User: Which surface of the target does this antibody Fv cover? The target is the RNA polymerase II subunit B1 CTD phosphatase RPAP2 homolog from Cyclorrhapha, possibly one domain of it.

Target sequence: MTTEKGEQLRQQLIAAVVKKRAAIARAHEIVIRLMEPGIPEPEFLSLLWGIDPSNYSDIVDERDINKLCGYPLCSNILENVPKQKYSISASKNKVYDLTERKKFCCGYCFKASEYIKAQVPVSPLWLRDREVRPKFQLLPRDTT

Starting Fv: VH: QITLKESGPTLVKPTQTLTLTCTFSGFSYLLSGVGISWIRQPPGKALEWLASIDWKDEKYYNPSLKSRLTVTKDTSKNQVVLTMTNMDPVDTATYYCARNFLNIIGYWGQGTLVTVSS VL: DIQMTQSPSSLSTSVGDRVTITCRASQDIILFVAWYQQKPGKAPKLLIYDSSTLKSGVASRFSGSGSGTDFTFTISSLQPEDVATYFCQQEYSNSLTFGQGTKLEIK

The two are predicted to dock like this:
């Protein structure tokens, strides 16, 4: 019956719209939460499943506006960052674009942030209920 | 911390133009889905939406007031400005600016009472 | 141009009672309704969005339900600090509209 099949299709479309809206709103709340200093490590790791790399970049950018280090686990203020756009490392034979580095208080936080960002899935947030959650790992600290 | 604060005159004469400034901090209006909304509330009455401006610089106005309203933003000052022309005593209200995300208003300023009288 | 009709306009009840406030939209808005609490002299505070999603930090005694045109806001056990005016708002259209409000008092 076309009426019965039509109602089933309508309910499926409504559920898809609702699911997508909820995932986007949740990701937005996570961005707001991770803009704040002082987040515990377990909470940080638990929230990453709800965001994508674009959301992660938003967190870093919003923290920069508030003069906080871009790494969400860091509470340092951005007072002593490079002002130049590029730098040259003779030992590594590379030119660095400092646009992103300037958003972090130190080299470790920059590397730690990029390390965790690379683990954030690129898949649409609302389609993840059937995906395997990655084991998010923090950048190891130097022991030497 | 997300904050918004309204500033401008608290007393306006009939026929004058009201200019209110929303100064916000703790967030970027460049975030996708984010905007600033202006909402007023006459004493003891319901909330009335006036205007919104979003991250793409798209502007939305209450149709019944559209000819009297202009909303703009100043990216260099983290400010959104509302202008309302031809003020009348019925426009006496508390005026709020608020942070809008996909039409959900999660953060409100404290409001500023604007009185319109001779 | 979406009208939000809220009822009742006022309500007086006892601490510990269940409170129910309803909001009807003039058209199907799926589940895109927010609920706000406003205490005298203060700005509104968002409690619930998307019909039933509780904003972070809001007490669990507050809840919402409904879809289509009919929406319900519930306080499971009224507390003295819940004395306020409550508003619904449709999130569907960029032309935001609010219900008229429900003034909640303790008798």
């Amino acid at each position: 019956m076309t009426t019965e099949k039509g109602e089933q299709l309508r309910q499926q479309l409504i559920a898809a719209v609702v699911k997508k809206r909820a995932a986007i709103a949740r990701a937005h709340e996570i961005v707001i939460r991770l803009m704040e200093p002082g987040i515990p490590e377990p909470e940080f790791l638990s929230l990453l499943w709800g965001i994508d790399p674009s959301n992660y970049s938003d967190i870093v950018d919003e923290r920069d506006i508030n003069k906080l280090c871009g790494y969400p686990l860091c509470s340092n203020i951005l007072e002593n960052v490079p002002k130049q756009k590029y730098s040259i490392s003779a030992s590594k034979n590379k030119v660095y674009d400092l646009t992103e580095r300037k958003k972090f208080c130190c080299g470790y936080c920059f590397k730690a942030s990029e390390y965790i960002k690379a683990q954030v899935p690129v898949s649409p947030l609302w389609l993840r209920d059937r995906e395997v959650r990655p084991k998010f790992q923090l950048l190891p600290r130097d022991t030497t | 911390q997300i904050t918004l604060k309204e500033s401008g005159p608290t007393l306006v004469k009939p026929t004058q133009t009201l200019t209110l400034t929303c100064t916000f901090s703790g967030f970027s209006y460049l975030l996708s889905g984010v905007g600033i909304s202006w909402i007023r509330q006459p004493p003891g009455k319901a909330l009335e939406w006036l205007a919104s401006i979003d991250w793409k610089d798209e502007k939305y106005y209450n149709p019944s007031l559209k000819s009297r309203l202009t909303v703009t933003k100043d990216t260099s000052k983290n400010q959104v400005v509302l202008t309302m022309t031809n003020m009348d005593p019925v426009d006496t209200a508390t005026y709020y600016c608020a942070r809008n995300f996909l039409n959900i208003i999660g953060y409100w300023g404290q409001g500023t009472l604007v009185t319109v009288s001779s | 141009d979406i009208q939000m009709t809220q009822s009742p306009s006022s309500l007086s009840t006892s601490v510990g009672d269940r409170v129910t406030i309803t909001c009807r939209a003039s058209q199907d808005i799926i589940l895109f309704v927010a609920w706000y609490q406003q205490k005298p002299g203060k700005a509104p505070k968002l409690l619930i969005y998307d019909s039933s999603t509780l904003k972070s930090g809001v007490a669990s005694r507050f809840s919402g339900s409904g879809s289509g045109t009919d929406f319900t806001f519930t306080i499971s056990s009224l507390q003295p600090e819940d004395v306020a005016t409550y508003f619904c708002q449709q999130e569907y259209s960029n032309s935001l509209t609010f219900g008229q409000g429900t003034k909640l008092e303790i008798k």

Reply: It covers a helical surface. The light chain lies over target Arg10, Val18, Arg21 and Glu29, while the heavy chain reaches target Arg21, His28 and an acidic patch around Asp58 and Glu62. Numbering runs sequentially along each chain. All structures and outcomes here come from computation, not laboratory measurement.

User: What does heavy-chain p.Ser28Arg/p.Phe101Val do?

Reply: This mutant is predicted to impair binding relative to the starting Fv. Originally, heavy-chain Ser28 makes a backbone hydrogen bond to target Glu62, and heavy-chain Phe101 rests against target His28. The mutant has no reliable binding geometry, and neither change can be blamed separately.

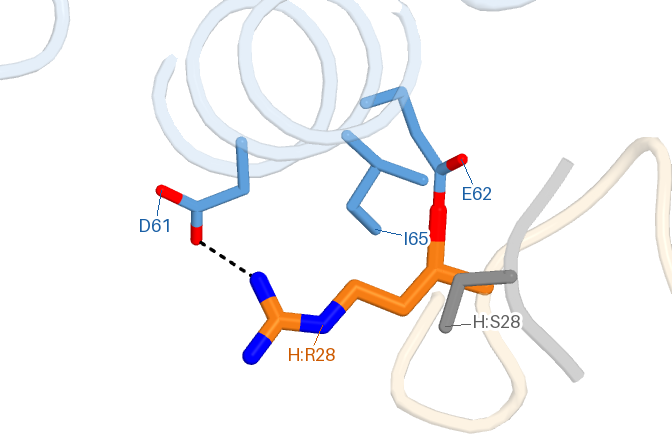
Heavy-chain p.Ser28Arg, with the old side chain gray, the new one orange, and target Asp61, Glu62 and Ile65 blue. Throughout, dashed lines are the polar contacts of just the one model drawn; the text goes by what most predictions agree on, which may be fewer bonds.

User: And heavy-chain p.Phe27Leu?

Reply: Affinity is expected to stay about the same. Phenylalanine only grazes target Glu62, whereas leucine nestles against target Ile32, Met35 and Glu62. Light-chain Ile30 also meets target Ile14, but heavy-chain Arg99 loses its hydrogen bond to target His28, and light-chain Tyr49 releases target Glu29. Gains and losses may cancel, and the starting Fv remains the current lead.

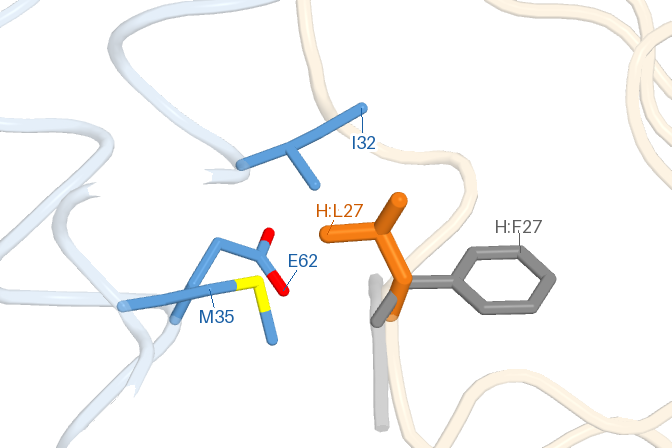
Heavy-chain p.Phe27Leu beside target Ile32, Met35 and Glu62.

User: How does heavy-chain p.Val34Tyr fare?

Reply: It is expected to be a weaker binder. Valine lightly brushes target His28. The much larger tyrosine may crowd this spot, although its placement is uncertain.

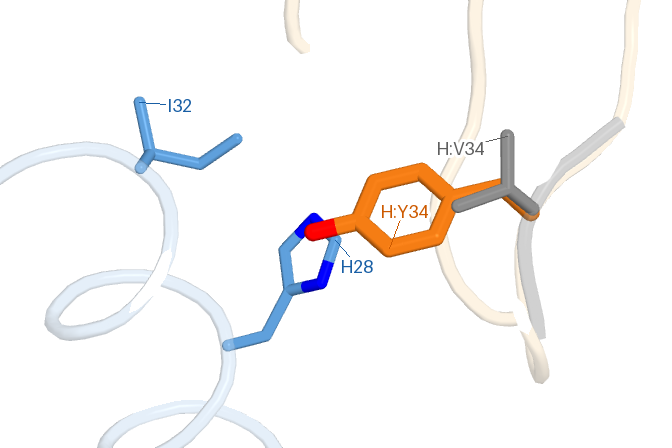
Heavy-chain p.Val34Tyr, overlaid on the earlier design's pose, with target His28 and Ile32.

User: What about heavy-chain p.Ser28Asp/light-chain p.Asp50Asn?

Reply: Together they are expected to reduce affinity. The first change puts an acid near target Glu62, and the second removes the charge behind a salt bridge to target Arg21. Either could hurt, but no trustworthy model of the new contacts emerges.

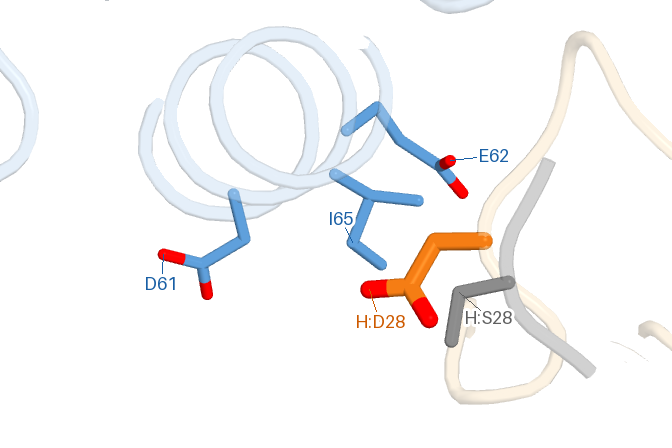
Heavy-chain p.Ser28Asp near target Asp61, Glu62 and Ile65.

User: What happens with light-chain p.Phe32Glu?

Reply: The change is predicted to impair binding. The original ring lies against target Arg21. Glutamate could in principle pair with arginine, but the mutant cannot be placed with confidence, suggesting that opposite charge does not replace that packing.

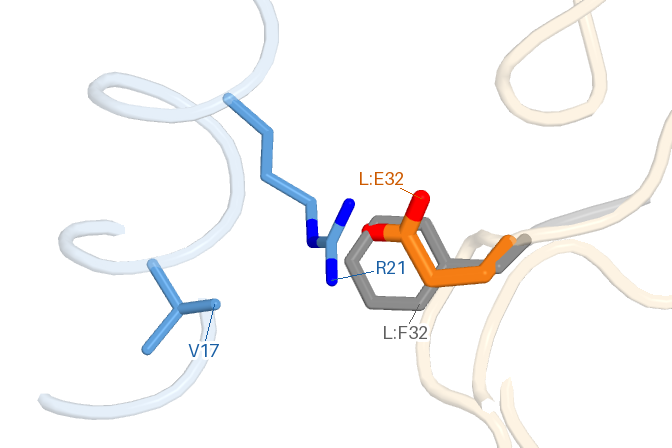
Light-chain p.Phe32Glu with target Val17 and Arg21.

User: And heavy-chain p.Val34Ser?

Reply: Predicted binding is essentially unchanged, so the change is not kept. Serine skims target His28 as valine does, and heavy-chain Ser28 gains a hydrogen bond to target Glu62. Heavy-chain position 34 seems to tolerate a small residue better than a bulky one.

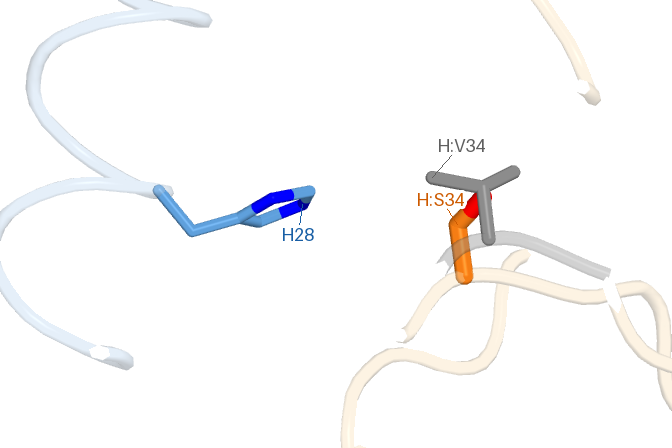
Heavy-chain p.Val34Ser next to target His28.

User: What comes of heavy-chain p.Ser28Arg/light-chain p.Asn94Gly?

Reply: A weaker binder is expected. In the current lead, heavy-chain Ser28 bonds to target Glu62, while light-chain Asn94 has no lasting target contact. The new contacts are unresolved. Both mutants carrying this arginine fall behind, which casts suspicion on it without isolating it.

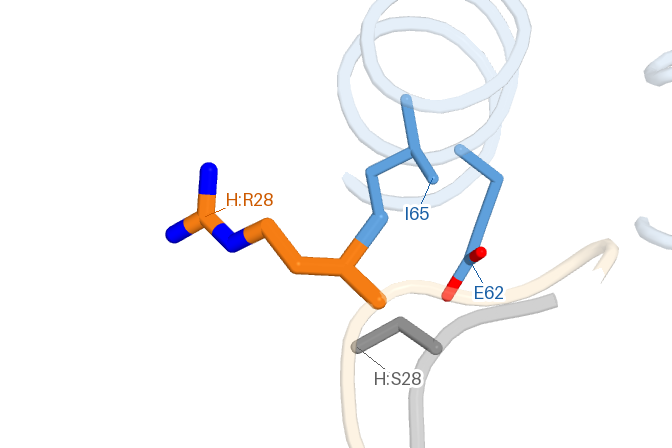
Heavy-chain p.Ser28Arg alongside target Glu62 and Ile65.

User: How about heavy-chain p.Phe27Leu/p.Leu31Asn?

Reply: This pair is expected to reduce affinity. Heavy-chain Leu31 normally sits against target Asp58 and Glu62, and the mutant yields no dependable arrangement. Since p.Phe27Leu alone is about neutral, the asparagine probably does the damage, alone or in combination, perhaps by giving up that packing.

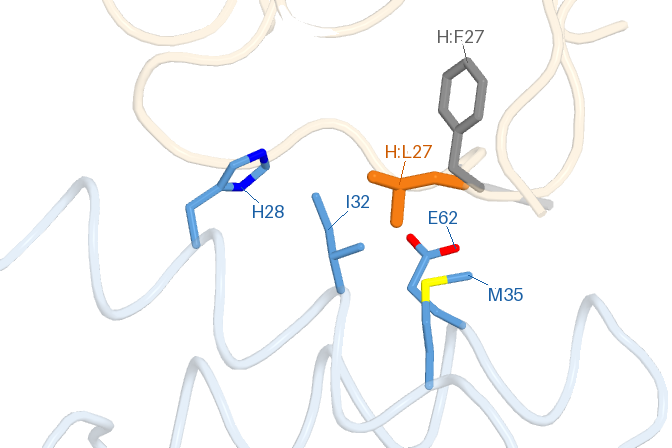
Heavy-chain p.Phe27Leu among target His28, Ile32, Met35 and Glu62.

User: And heavy-chain p.Leu31Arg/p.Ser32Lys?

Reply: This mutant is predicted to improve binding and becomes the current lead. Heavy-chain Arg31 keeps leucine's packing against target Asp58 and Glu62 and adds salt bridges to target Asp58, Asp61 and Glu62. A long side chain with a positive tip suits this acidic patch.

Elsewhere, heavy-chain Phe101 gains contact with target Ile24, heavy-chain Tyr107 with target Ile32, and light-chain Tyr49 with target Ala25. Heavy-chain position 32 has no steady target partner before or after, so arginine offers the more visible explanation, but the gain belongs to the pair.

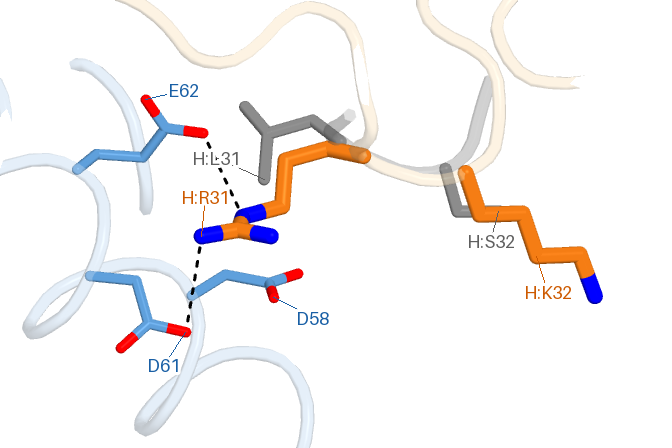
Heavy-chain p.Leu31Arg/p.Ser32Lys with target Asp58, Asp61 and Glu62.

User: What does light-chain p.Phe32Leu do on that background?

Reply: It is expected to reduce affinity sharply. A branched leucine may be a poor substitute for the flat ring against target Arg21, though the modelled complex is too uncertain to show this.

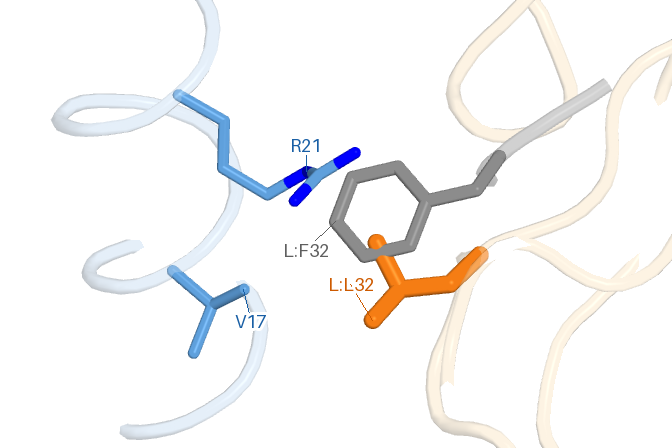
Light-chain p.Phe32Leu near target Val17 and Arg21.

User: And light-chain p.Phe32Gln?

Reply: This mutant is expected to bind about as well as the current lead, which stays in place. Glutamine preserves the packing against target Arg21, although heavy-chain Tyr107 leaves target Ile32 and light-chain Tyr49 leaves target Ala25. Its flat, neutral amide may imitate the ring in a way that leucine and charged glutamate cannot.

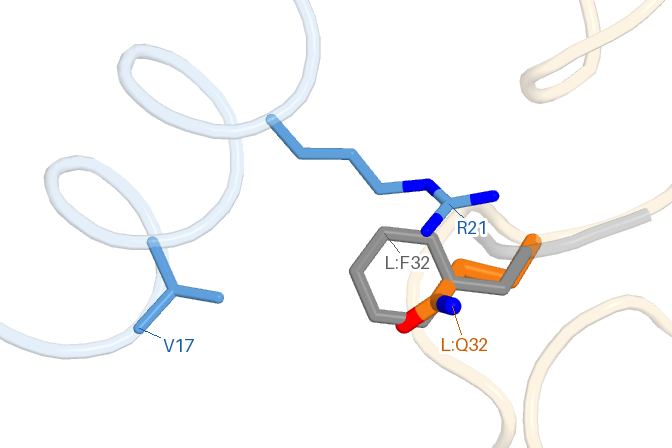
Light-chain p.Phe32Gln beside target Val17 and Arg21.

User: How does heavy-chain p.Phe101Tyr fare?

Reply: It is predicted to impair binding severely. Phenylalanine fits against target Ile24 and His28. Tyrosine adds only a hydroxyl, which may lack room or a polar partner there, but no reliable structure confirms that.

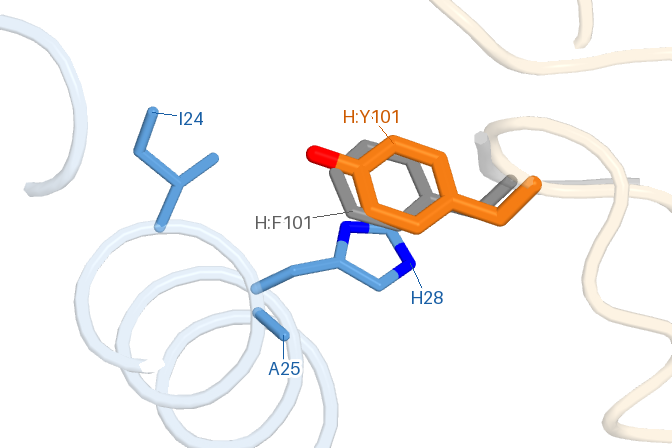
Heavy-chain p.Phe101Tyr with target Ile24, Ala25 and His28.

User: What about heavy-chain p.Tyr29Ala?

Reply: The change is expected to enhance affinity greatly, and this mutant becomes the current lead. Neither tyrosine nor alanine steadily touches the target, and heavy-chain Ile2 and Tyr107 both lose their packing against target Ile32. The contacts therefore do not explain the gain. Removing a bulky ring might let the loop settle more favorably.

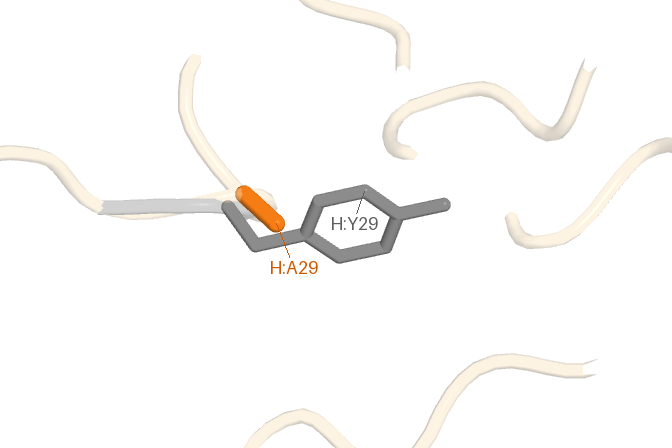
Heavy-chain p.Tyr29Ala, with no target residue close enough to draw.

User: And heavy-chain p.Ser28Gly?

Reply: It is expected to be a weaker binder than the current lead. The backbone hydrogen bond to target Glu62 survives, and heavy-chain Ile2 and Tyr107 regain target Ile32, so the contacts offer no clear cause. Glycine may make the loop too flexible.

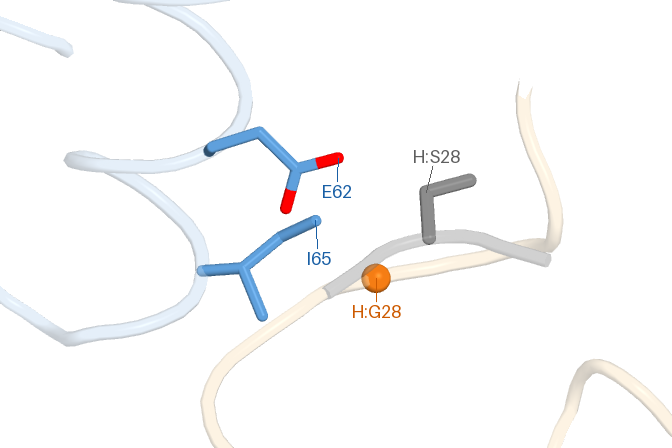
Heavy-chain p.Ser28Gly near target Glu62 and Ile65.

User: What happens with heavy-chain p.Phe101Leu/light-chain p.Ser56Arg?

Reply: Together they are predicted to impair binding markedly. One change removes the ring against target Ile24 and His28, and the other replaces a serine that only just reaches target Glu29. The resulting contacts are uncertain, and the two effects cannot be separated.

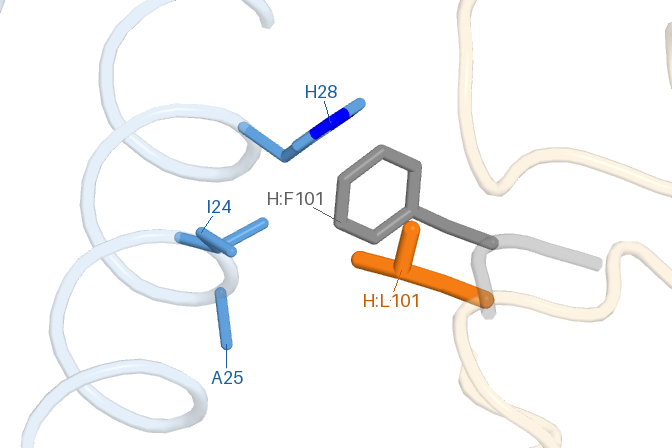
Heavy-chain p.Phe101Leu beside target Ile24, Ala25 and His28.

User: And heavy-chain p.Phe101Asn?

Reply: A far weaker binder is expected. Small, polar asparagine probably cannot reproduce the ring's broad contact with target Ile24 and His28, and the mutant finds no convincing position on the target.

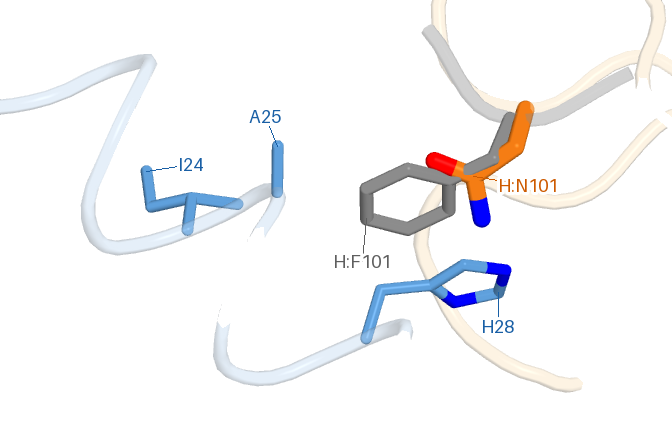
Heavy-chain p.Phe101Asn, overlaid on the earlier design's pose, with target Ile24, Ala25 and His28.

User: Which design is best overall?

Reply: The Fv carrying heavy-chain p.Tyr29Ala/p.Leu31Arg/p.Ser32Lys. It is expected to be a far stronger binder than the starting Fv, with moderate confidence in its modelled interface.

Final Fv: VH: QITLKESGPTLVKPTQTLTLTCTFSGFSALRKGVGISWIRQPPGKALEWLASIDWKDEKYYNPSLKSRLTVTKDTSKNQVVLTMTNMDPVDTATYYCARNFLNIIGYWGQGTLVTVSS VL: DIQMTQSPSSLSTSVGDRVTITCRASQDIILFVAWYQQKPGKAPKLLIYDSSTLKSGVASRFSGSGSGTDFTFTISSLQPEDVATYFCQQEYSNSLTFGQGTKLEIK

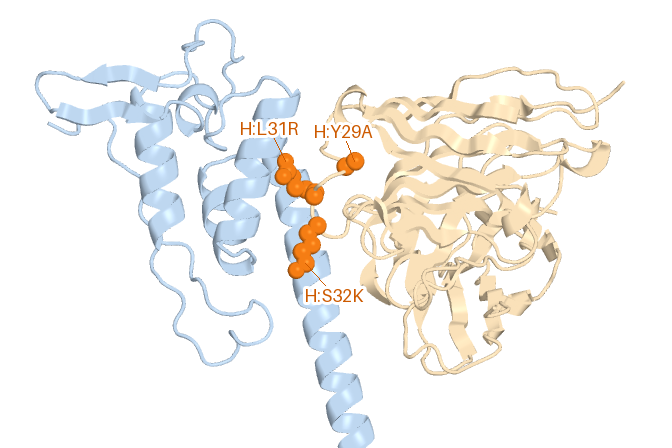
The whole final complex, with the target pale blue, the binder pale orange and the changed side chains as orange spheres.

User: What does this target want from a binder?

Reply: The predictions favor heavy-chain Arg31 facing target Asp58, Asp61 and Glu62, accompanied by heavy-chain Lys32. In the same loop, they prefer alanine to tyrosine at position 29, serine at 28 and a small side chain at 34. Against target Ile24 and His28 they favor the nonpolar ring of heavy-chain Phe101, with heavy-chain Arg99 hydrogen bonding to that histidine.

Target Arg21 is the other hub. It forms salt bridges with light-chain Asp50 and Glu91, bonds to the backbone of heavy-chain Leu102, and lies against light-chain position 32, where phenylalanine or glutamine serves. Light-chain Asp28, Leu31 and Tyr49 add a salt bridge to target Arg10, nonpolar contact with target Val18 and a hydrogen bond to target Glu29, respectively, though no mutant tests them.

The predictions argue against replacing heavy-chain Phe101, even with tyrosine, against glycine at heavy-chain 28 or tyrosine at heavy-chain 34, and against leucine or glutamate at light-chain 32.